Mutating a nanobody against L-dopachrome isomerase

The target was L-dopachrome isomerase from Patellogastropoda.

Target sequence: MVNVCAVLKTNVHEKSIQKDFLSKFSDFLVTLTGADLKNITLELYTDVTMMRAGTTAPMLNIDFVHNSPQIDQTSKYEYANKITQFICIHLHIPEDRLQQKVDDELHYINNSQTKIHRTNRTW

Starting nanobody, numbered sequentially along the chain: QVQLVESGGGSVQAGGSLRLSCAASGSTFRILNMGWFRQAPGKEREGVAALNTVSGVTYYANSVKGRFTVSLDNAKNTVYLQMNSLKPEDTALYYCAAEGLEDFSSYPFGNFGYWGQGTQVTVSA

Modelled complex:
Amino acid sequence: MVNVCAVLKTNVHEKSIQKDFLSKFSDFLVTLTGADLKNITLELYTDVTMMRAGTTAPMLNIDFVHNSPQIDQTSKYEYANKITQFICIHLHIPEDRLQQKVDDELHYINNSQTKIHRTNRTW
Amino acid sequence: QVQLVESGGGSVQAGGSLRLSCAASGSTFRILNMGWFRQAPGKEREGVAALNTVSGVTYYANSVKGRFTVSLDNAKNTVYLQMNSLKPEDTALYYCAAEGLEDFSSYPFGNFGYWGQGTQVTVSA
């Protein structure tokens, strides 16, 4: 059972974001990770006061937390790249102003007696 | 910006096998899914097989399940279609196609925006 949590924080105004962005992103993550839609949690924070490299030009931070066994230390860069490109294309964020953290601290035991348990480790 | 080049088409007797290849070049980072469509004379184009280039998850049309296998060589950005137990009804023009991130659809054969020129497969009785 694959679970995904993604938190997006951006200084882009909510009116600049298509109404269906979250549903499209959810469907994209289903396709990318194999997670069931019901196991995807998305949070989008718009109009955030943020700065990078001394400028407040459009930017976005994403924290991507998962328990997918297919996303390991080598494959995570491929997943992160596709996620970055999806966001850049749909939210019109320059790639050099998007940062992504990929964290596998969301642990699930995928057997008939599955326990859901989350470990938050951030720096 | 993405170019797709097919190869491997040809003629074969029923029961035979063929392997199609499709190499992607250009802005390949935009590609999420790659796959194969076919169009038989007098019929609409249909999806045959596809895979997610990151997860490796595959999709097959019911008419080809168990006979066709789609696979990916990540190092060469090349997708293959191994076609076994070919039947006369598999005769068609086969197209390599790719779904880009910009036009993503939740449907397995939904919104493929990049296409090759097609390669003919002919299966004689």

All structures and binding outcomes here were predicted by computer, and none was measured.

Round 1 introduced p.Thr28Ser in the nanobody's CDR1 loop, p.Asn52Asp in CDR2 and p.Leu101Tyr in CDR3. The variant was a poorer predicted binder than the starting design. Together the mutations removed a methyl group, added a negative charge and replaced an aliphatic side chain with an aromatic one. Neither design could be placed reliably on the target, so no contact explained the decline.

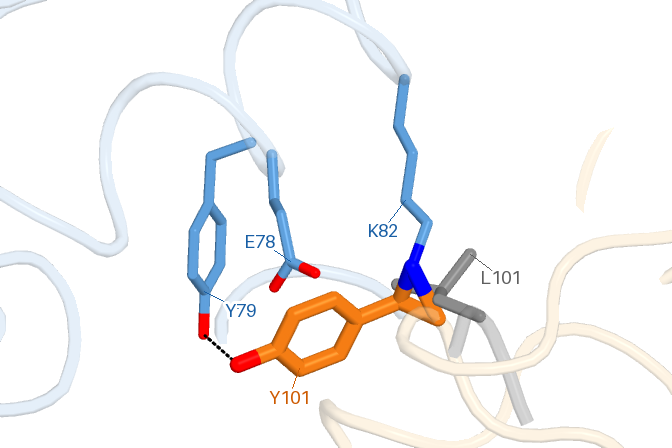
The p.Leu101Tyr site near target Glu78, Tyr79 and Lys82, with the old binder laid onto the new pose, the old side chain gray, the new one orange and target residues blue. Throughout, dashed lines are the polar contacts of just the one model drawn; the discussion ignores those that don't recur across predictions.

Round 2 returned to the starting design with p.Phe29Pro, p.Asn52Ser and p.Phe104Tyr, one in each loop. This too gave a poorer predicted binder. Proline restricts the backbone and lacks an amide hydrogen, which might have disturbed CDR1, but the pose remained uncertain and the three effects could not be separated.

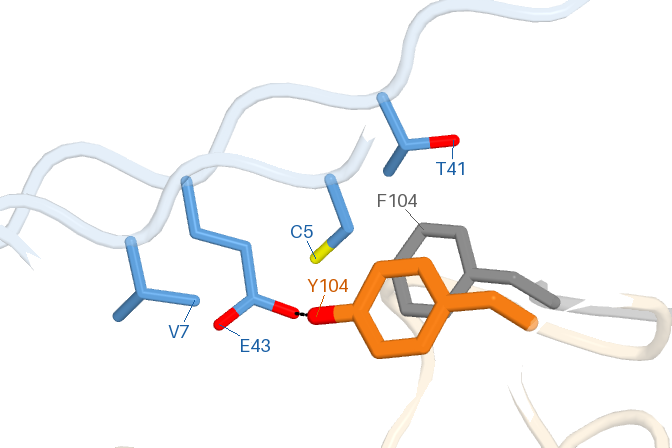
The p.Phe104Tyr site near target Cys5, Val7, Thr41 and Glu43, with the old binder laid onto the new pose.

In round 3, p.Phe104Tyr was made alone, and the result was a poorer predicted binder. A single added hydroxyl on this CDR3 ring was therefore unfavorable in the starting sequence, although without a dependable pose the reason was unclear.

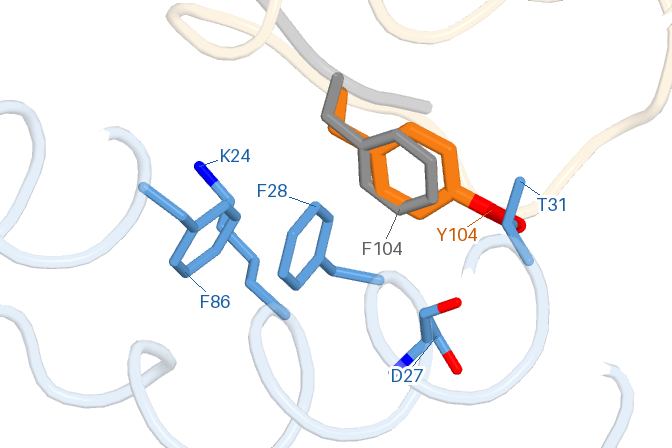
The p.Phe104Tyr site with target Lys24, Asp27, Phe28, Thr31 and Phe86.

Round 4 paired p.Val54Pro in CDR2 with p.Leu101Thr in CDR3, yielding a poorer predicted binder than the start. The first constrained a loop backbone, and the second made a hydrophobic side chain shorter and more polar. No trustworthy contacts were available to show which mattered.

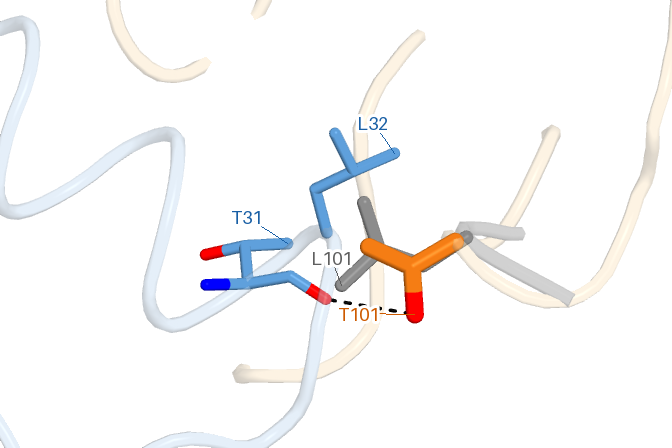
The p.Leu101Thr site near target Thr31 and Leu32, with the old binder laid onto the new pose.

The single mutation of round 5, p.Thr53Arg, made the nanobody a poorer predicted binder. It put a long, positively charged side chain in place of a small neutral one in CDR2. The pose was still unresolved, so the cost could not be traced to any part of the target.

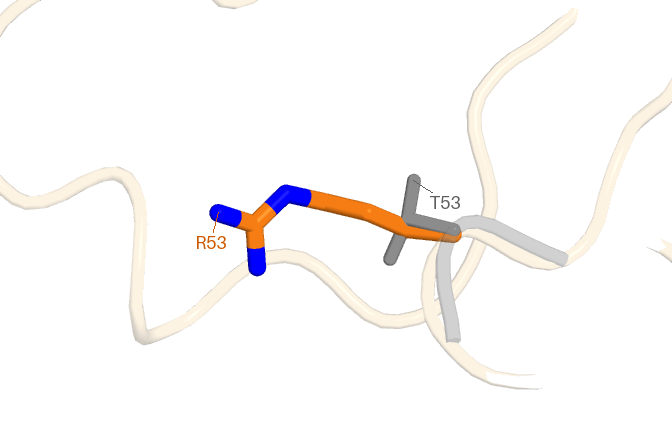
The p.Thr53Arg site, with the old binder laid onto the new pose and no target residue close enough to draw.

Round 6 tested p.Ser106Phe in CDR3, and predicted binding was about the same. The large aromatic ring brought neither a clear penalty nor a settled pose. The starting design remained the best design so far.

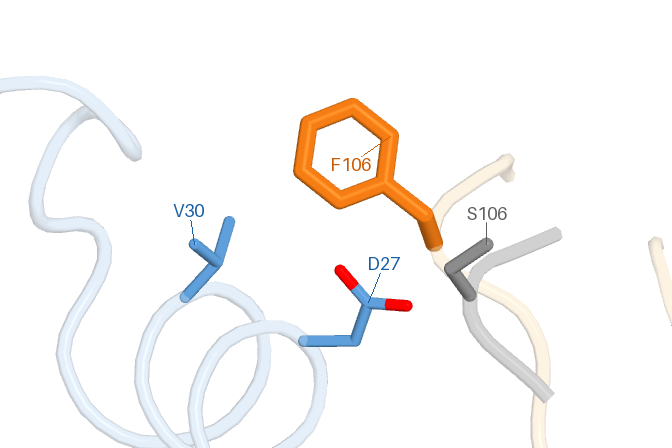
The p.Ser106Phe site with target Asp27 and Val30.

Round 7 combined p.Thr28Glu and p.Arg30Tyr in CDR1 with p.Leu101Tyr in CDR3. A poorer predicted binder resulted. CDR1 became more negative and the nanobody gained two aromatic rings, but its position on the target stayed uncertain. Both variants carrying Tyr101 had now fared worse, though each also carried other mutations.

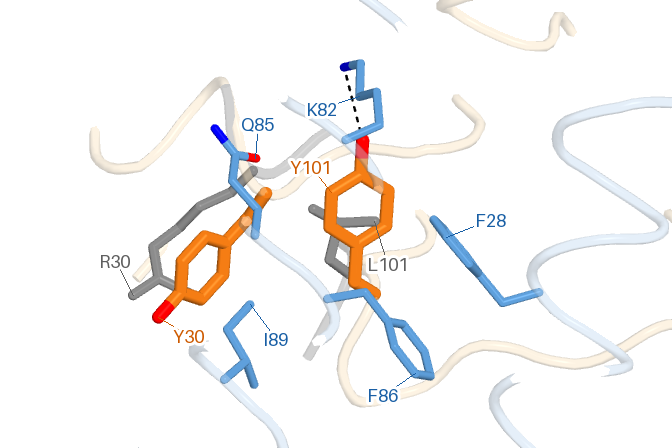
The p.Leu101Tyr and p.Arg30Tyr sites with target Phe28, Lys82, Gln85, Phe86 and Ile89.

Round 8 made p.Glu99Gln in CDR3. The variant was a better predicted binder and became the best design so far. Gln99 itself made no consistent contact with the target, yet the nanobody now had a pose that could be interpreted. Its Leu101 lay against target Phe28 and Gln85, and its Phe104 against target Asp27, Phe28, Thr31 and Phe86. Glutamine is nearly the same size as glutamate but uncharged, so the benefit may have been indirect, arising from the loop's conformation or the loss of a negative charge.

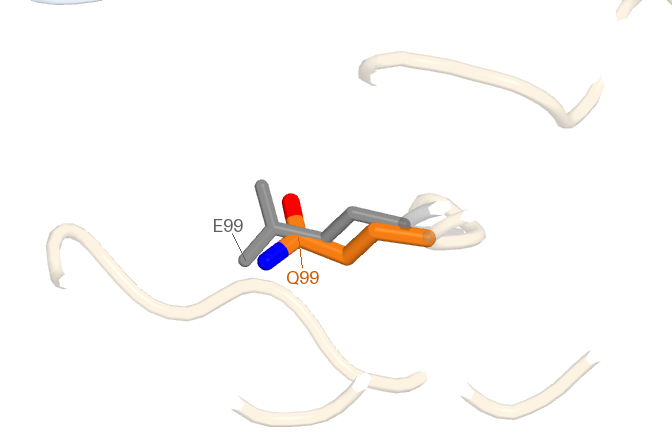
The p.Glu99Gln site, with no target residue close enough to draw.

Building on Gln99, round 9 added p.Leu101Lys, p.Phe104Gln and p.Ser106Asn, all in CDR3. This was a far poorer predicted binder. Besides its packing, Leu101 had made a backbone hydrogen bond to target His90, while Phe104 had met two target phenylalanines and Ser106 had grazed target Asp27. After the mutations, no reliable pose remained. Replacing both hydrophobic side chains around target Phe28 with charged or polar ones probably removed much of what held the loop there, although their separate costs were unknown.

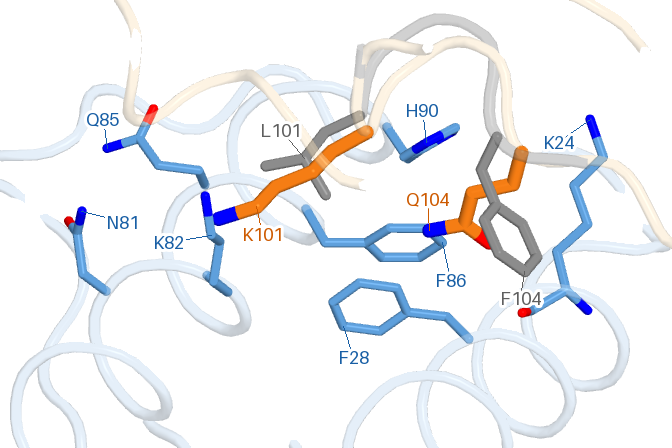
The p.Phe104Gln and p.Leu101Lys sites with target Lys24, Phe28, Asn81, Lys82, Gln85, Phe86 and His90, with the variant laid onto the earlier design's pose.

Round 10 made only p.Leu101Gln, which also produced a far poorer predicted binder than the best design so far. The leucine's contacts with target Phe28, Gln85 and His90 gave way to an uncertain placement of the nanobody. Glutamine can make the same backbone hydrogen bonds as leucine, which pointed to the side chain as the cause. In this particular pose, a polar amide was probably a poor substitute for hydrocarbon beside target Phe28.

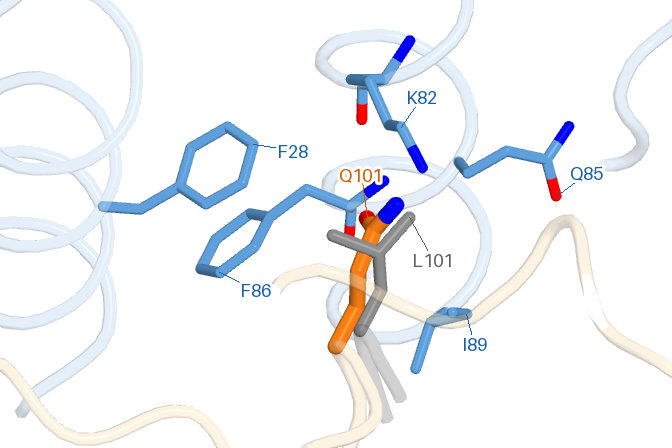
The p.Leu101Gln site with target Phe28, Lys82, Gln85, Phe86 and Ile89.

Round 11 tried p.Phe104Tyr on the Gln99 design, and the variant was a poorer predicted binder. Phe104 had nestled among target Asp27, Phe28, Thr31 and Phe86, whereas the tyrosine variant had no dependable pose. A buried hydroxyl needs both room and a hydrogen-bond partner, and this arrangement of the loop may have denied it one or the other.

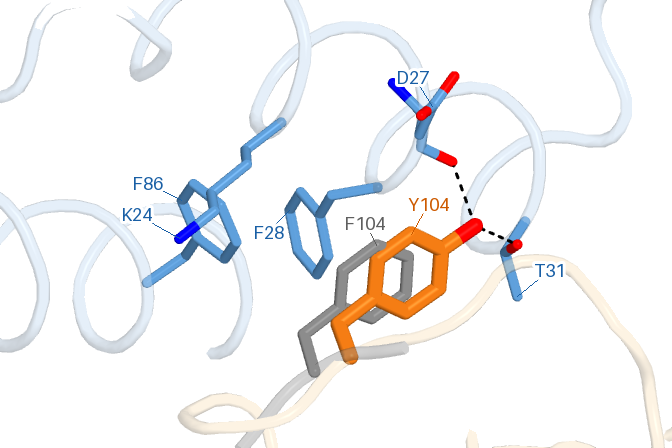
The p.Phe104Tyr site with target Lys24, Asp27, Phe28, Thr31 and Phe86.

Round 12 brought together p.Val57Thr in CDR2 and p.Ser106Ala in CDR3, leaving predicted binding essentially unchanged. Neither valine nor threonine at position 57 touched the target consistently. Ala106 rested against target Asp27, which the serine had only brushed, but that closer contact came with no overall gain. The pair was not carried forward.

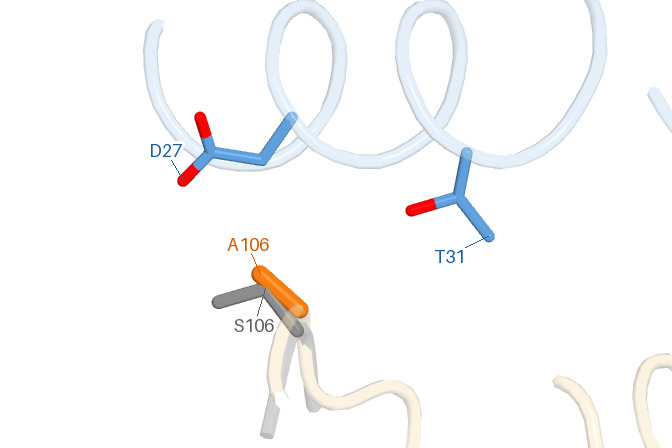
The p.Ser106Ala site with target Asp27 and Thr31.

In round 13, the mutations were p.Phe29Ser, p.Asn52Leu and p.Ser106Ala. They made a better predicted binder, and all three joined Gln99 in the best design so far. In CDR1, Phe29 had leaned on target Gln85. Ser29 formed a hydrogen bond to that residue instead and kept the backbone hydrogen bond to target Lys82. In CDR2, Leu52 packed against target Thr31, which Asn52 had hardly reached. Ala106 made only light contact with target Asp27 and Thr31.

The new contacts were chemically sensible, since a serine hydroxyl can pair with a glutamine amide and leucine can cover the methyl group of threonine. Given the neutral result with Ala106 in round 12, positions 29 and 52 seemed the likelier sources of the gain, but neither had been tested alone.

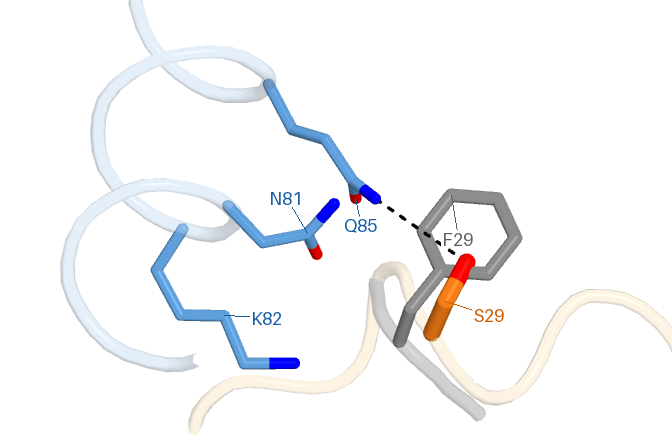
The p.Phe29Ser site with target Asn81, Lys82 and Gln85.

Round 14 combined p.Leu101Ser with p.Phe104Tyr. The variant was a far better predicted binder, and both mutations were kept in the new best design so far. The nanobody shifted on the target. Leu101 had lain against target Phe28, Lys82 and Gln85 and made a backbone hydrogen bond to target His90, but Ser101 had no lasting contact. Tyr104 retained the phenylalanine's packing with target Asp27, Phe28 and Thr31 while leaving target Phe86.

Other contacts changed with the shift. The hydrogen bond from nanobody Ser29 to target Gln85 was lost, as was a backbone hydrogen bond between nanobody Ile31 and target Lys82. In exchange, nanobody Leu32 reached target Thr31, nanobody Ser55 settled against target Thr33, and nanobody Ser105 gained a backbone hydrogen bond to target Thr31.

Tyr104 alone had twice been unfavorable, and replacing Leu101 with glutamine had been very costly. One interpretation was that the much smaller serine let the nanobody settle into a position that suited tyrosine and no longer needed the leucine. Ser101 was not tested alone, however, and the mutations from round 13 were also present, so the gain could be assigned only to the pair in this background.

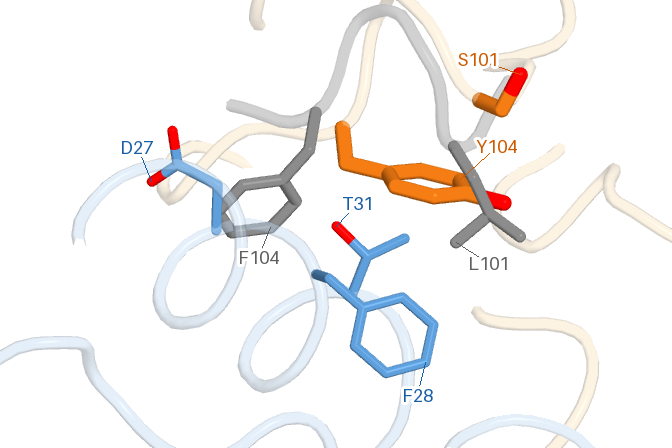
The p.Phe104Tyr and p.Leu101Ser sites near target Asp27, Phe28 and Thr31, with the old binder laid onto the new pose.

Round 15 introduced p.Ser105Tyr and p.Ala106Leu in CDR3, giving a far poorer predicted binder. Ser105 and Ala106 had made backbone hydrogen bonds to target Thr31 and Asp27, respectively, and Ala106 had also fitted against target Leu37. The variant could no longer be placed with confidence. Such bonds require the main chain to approach closely, and the larger side chains may have held it away. Phenylalanine at 106 had been tolerated in round 6, but that design had no established pose to disrupt.

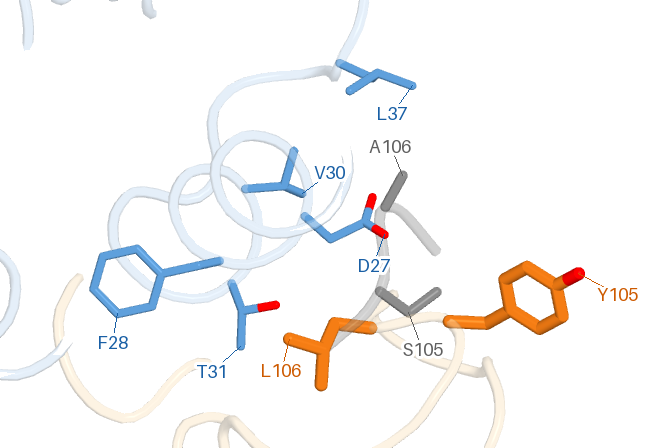
The p.Ala106Leu and p.Ser105Tyr sites with target Asp27, Phe28, Val30, Thr31 and Leu37, with the variant laid onto the earlier design's pose.

Round 16 changed one residue in each loop with p.Leu32Ile, p.Val54Thr and p.Tyr104Arg. The outcome was a far poorer predicted binder. Nanobody Leu32 had packed against target Phe28, Thr31 and Lys82, and nanobody Val54 against target Leu32, Glu78, Tyr79 and Lys82. Tyr104 had covered target Asp27, Phe28 and Thr31. No convincing pose survived. Isoleucine moved a branch point, threonine put a hydroxyl in place of a methyl group, and arginine replaced a ring with a flexible charged chain. Any of these could have spoiled the packing, and the nearby target Asp27 was evidently not enough to rescue the arginine variant.

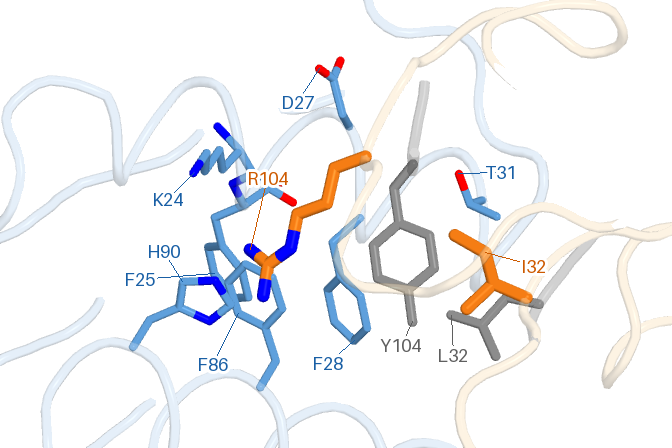
The p.Tyr104Arg and p.Leu32Ile sites with target Lys24, Phe25, Asp27, Phe28, Thr31, Phe86 and His90, with the variant laid onto the earlier design's pose.

Round 17 placed p.Leu52Thr, p.Val54Tyr and p.Val57Leu together in CDR2, and the nanobody became a far poorer predicted binder. Leu52 had rested on target Thr31, Val54 had sat among four target residues, and Val57 had skimmed target Thr33 and Gly34. The variant's pose was unreliable. Tyrosine may have been too large for the valine's site, or threonine too short to replace Leu52, but the combination did not distinguish these possibilities or exclude a cost from Leu57.

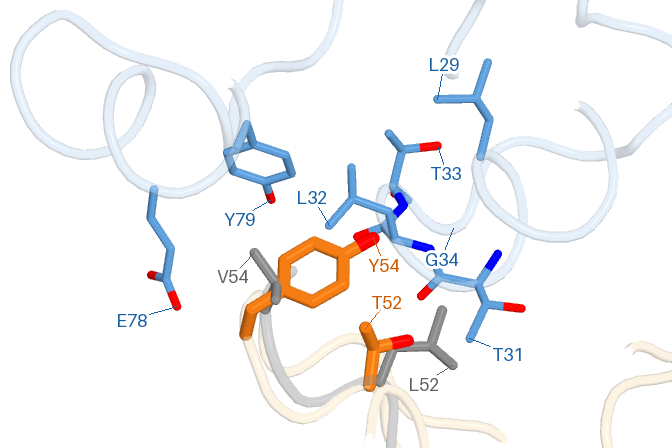
The p.Val54Tyr and p.Leu52Thr sites with target Leu29, Thr31, Leu32, Thr33, Gly34, Glu78 and Tyr79, with the variant laid onto the earlier design's pose.

The best design overall came from round 14 and carried p.Phe29Ser, p.Asn52Leu, p.Glu99Gln, p.Leu101Ser, p.Phe104Tyr and p.Ser106Ala. It was a far better predicted binder than the starting nanobody, although its modelled interface was only moderately certain.

Final sequence: QVQLVESGGGSVQAGGSLRLSCAASGSTSRILNMGWFRQAPGKEREGVAALLTVSGVTYYANSVKGRFTVSLDNAKNTVYLQMNSLKPEDTALYYCAAQGSEDYSAYPFGNFGYWGQGTQVTVSA

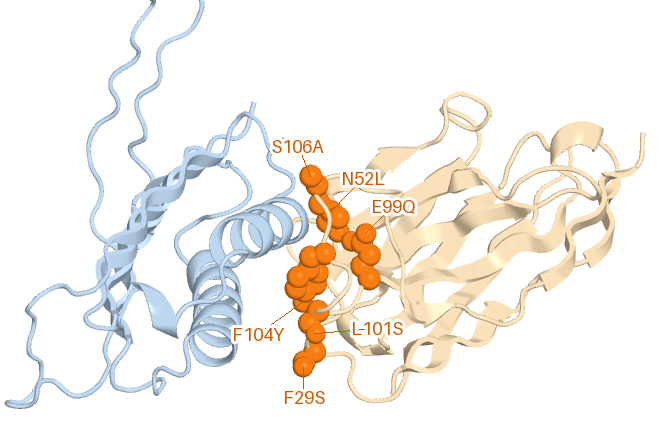
The whole final complex, with the target pale blue, the binder pale orange and side chains that differ from the start shown as orange spheres.

For this target, the predictions favored a binder that covered the helical surface around target Asp27, Phe28 and Thr31 and reached across to target Glu78, Tyr79 and Lys82. The packing came mainly from an aromatic ring at nanobody position 104, leucines at 32 and 52, and a compact hydrophobic valine at 54, with Ser55 at target Thr33. Small residues at 105 and 106 accompanied backbone hydrogen bonds to target Thr31 and Asp27, and the nanobody's Ser29 made another to target Lys82. Away from direct contact, the predictions preferred neutral glutamine to glutamate at 99, and favored serine at 101 together with tyrosine at 104.

They disfavored bulk at 105 and 106 in the final pose, and combinations that put a charged or amide side chain at 104 or replaced the valine at 54, though these warnings all rested on grouped mutations. They also argued against glutamine at 101 and against tyrosine at 104 on its own, so the choices at those two positions were best treated as a pair.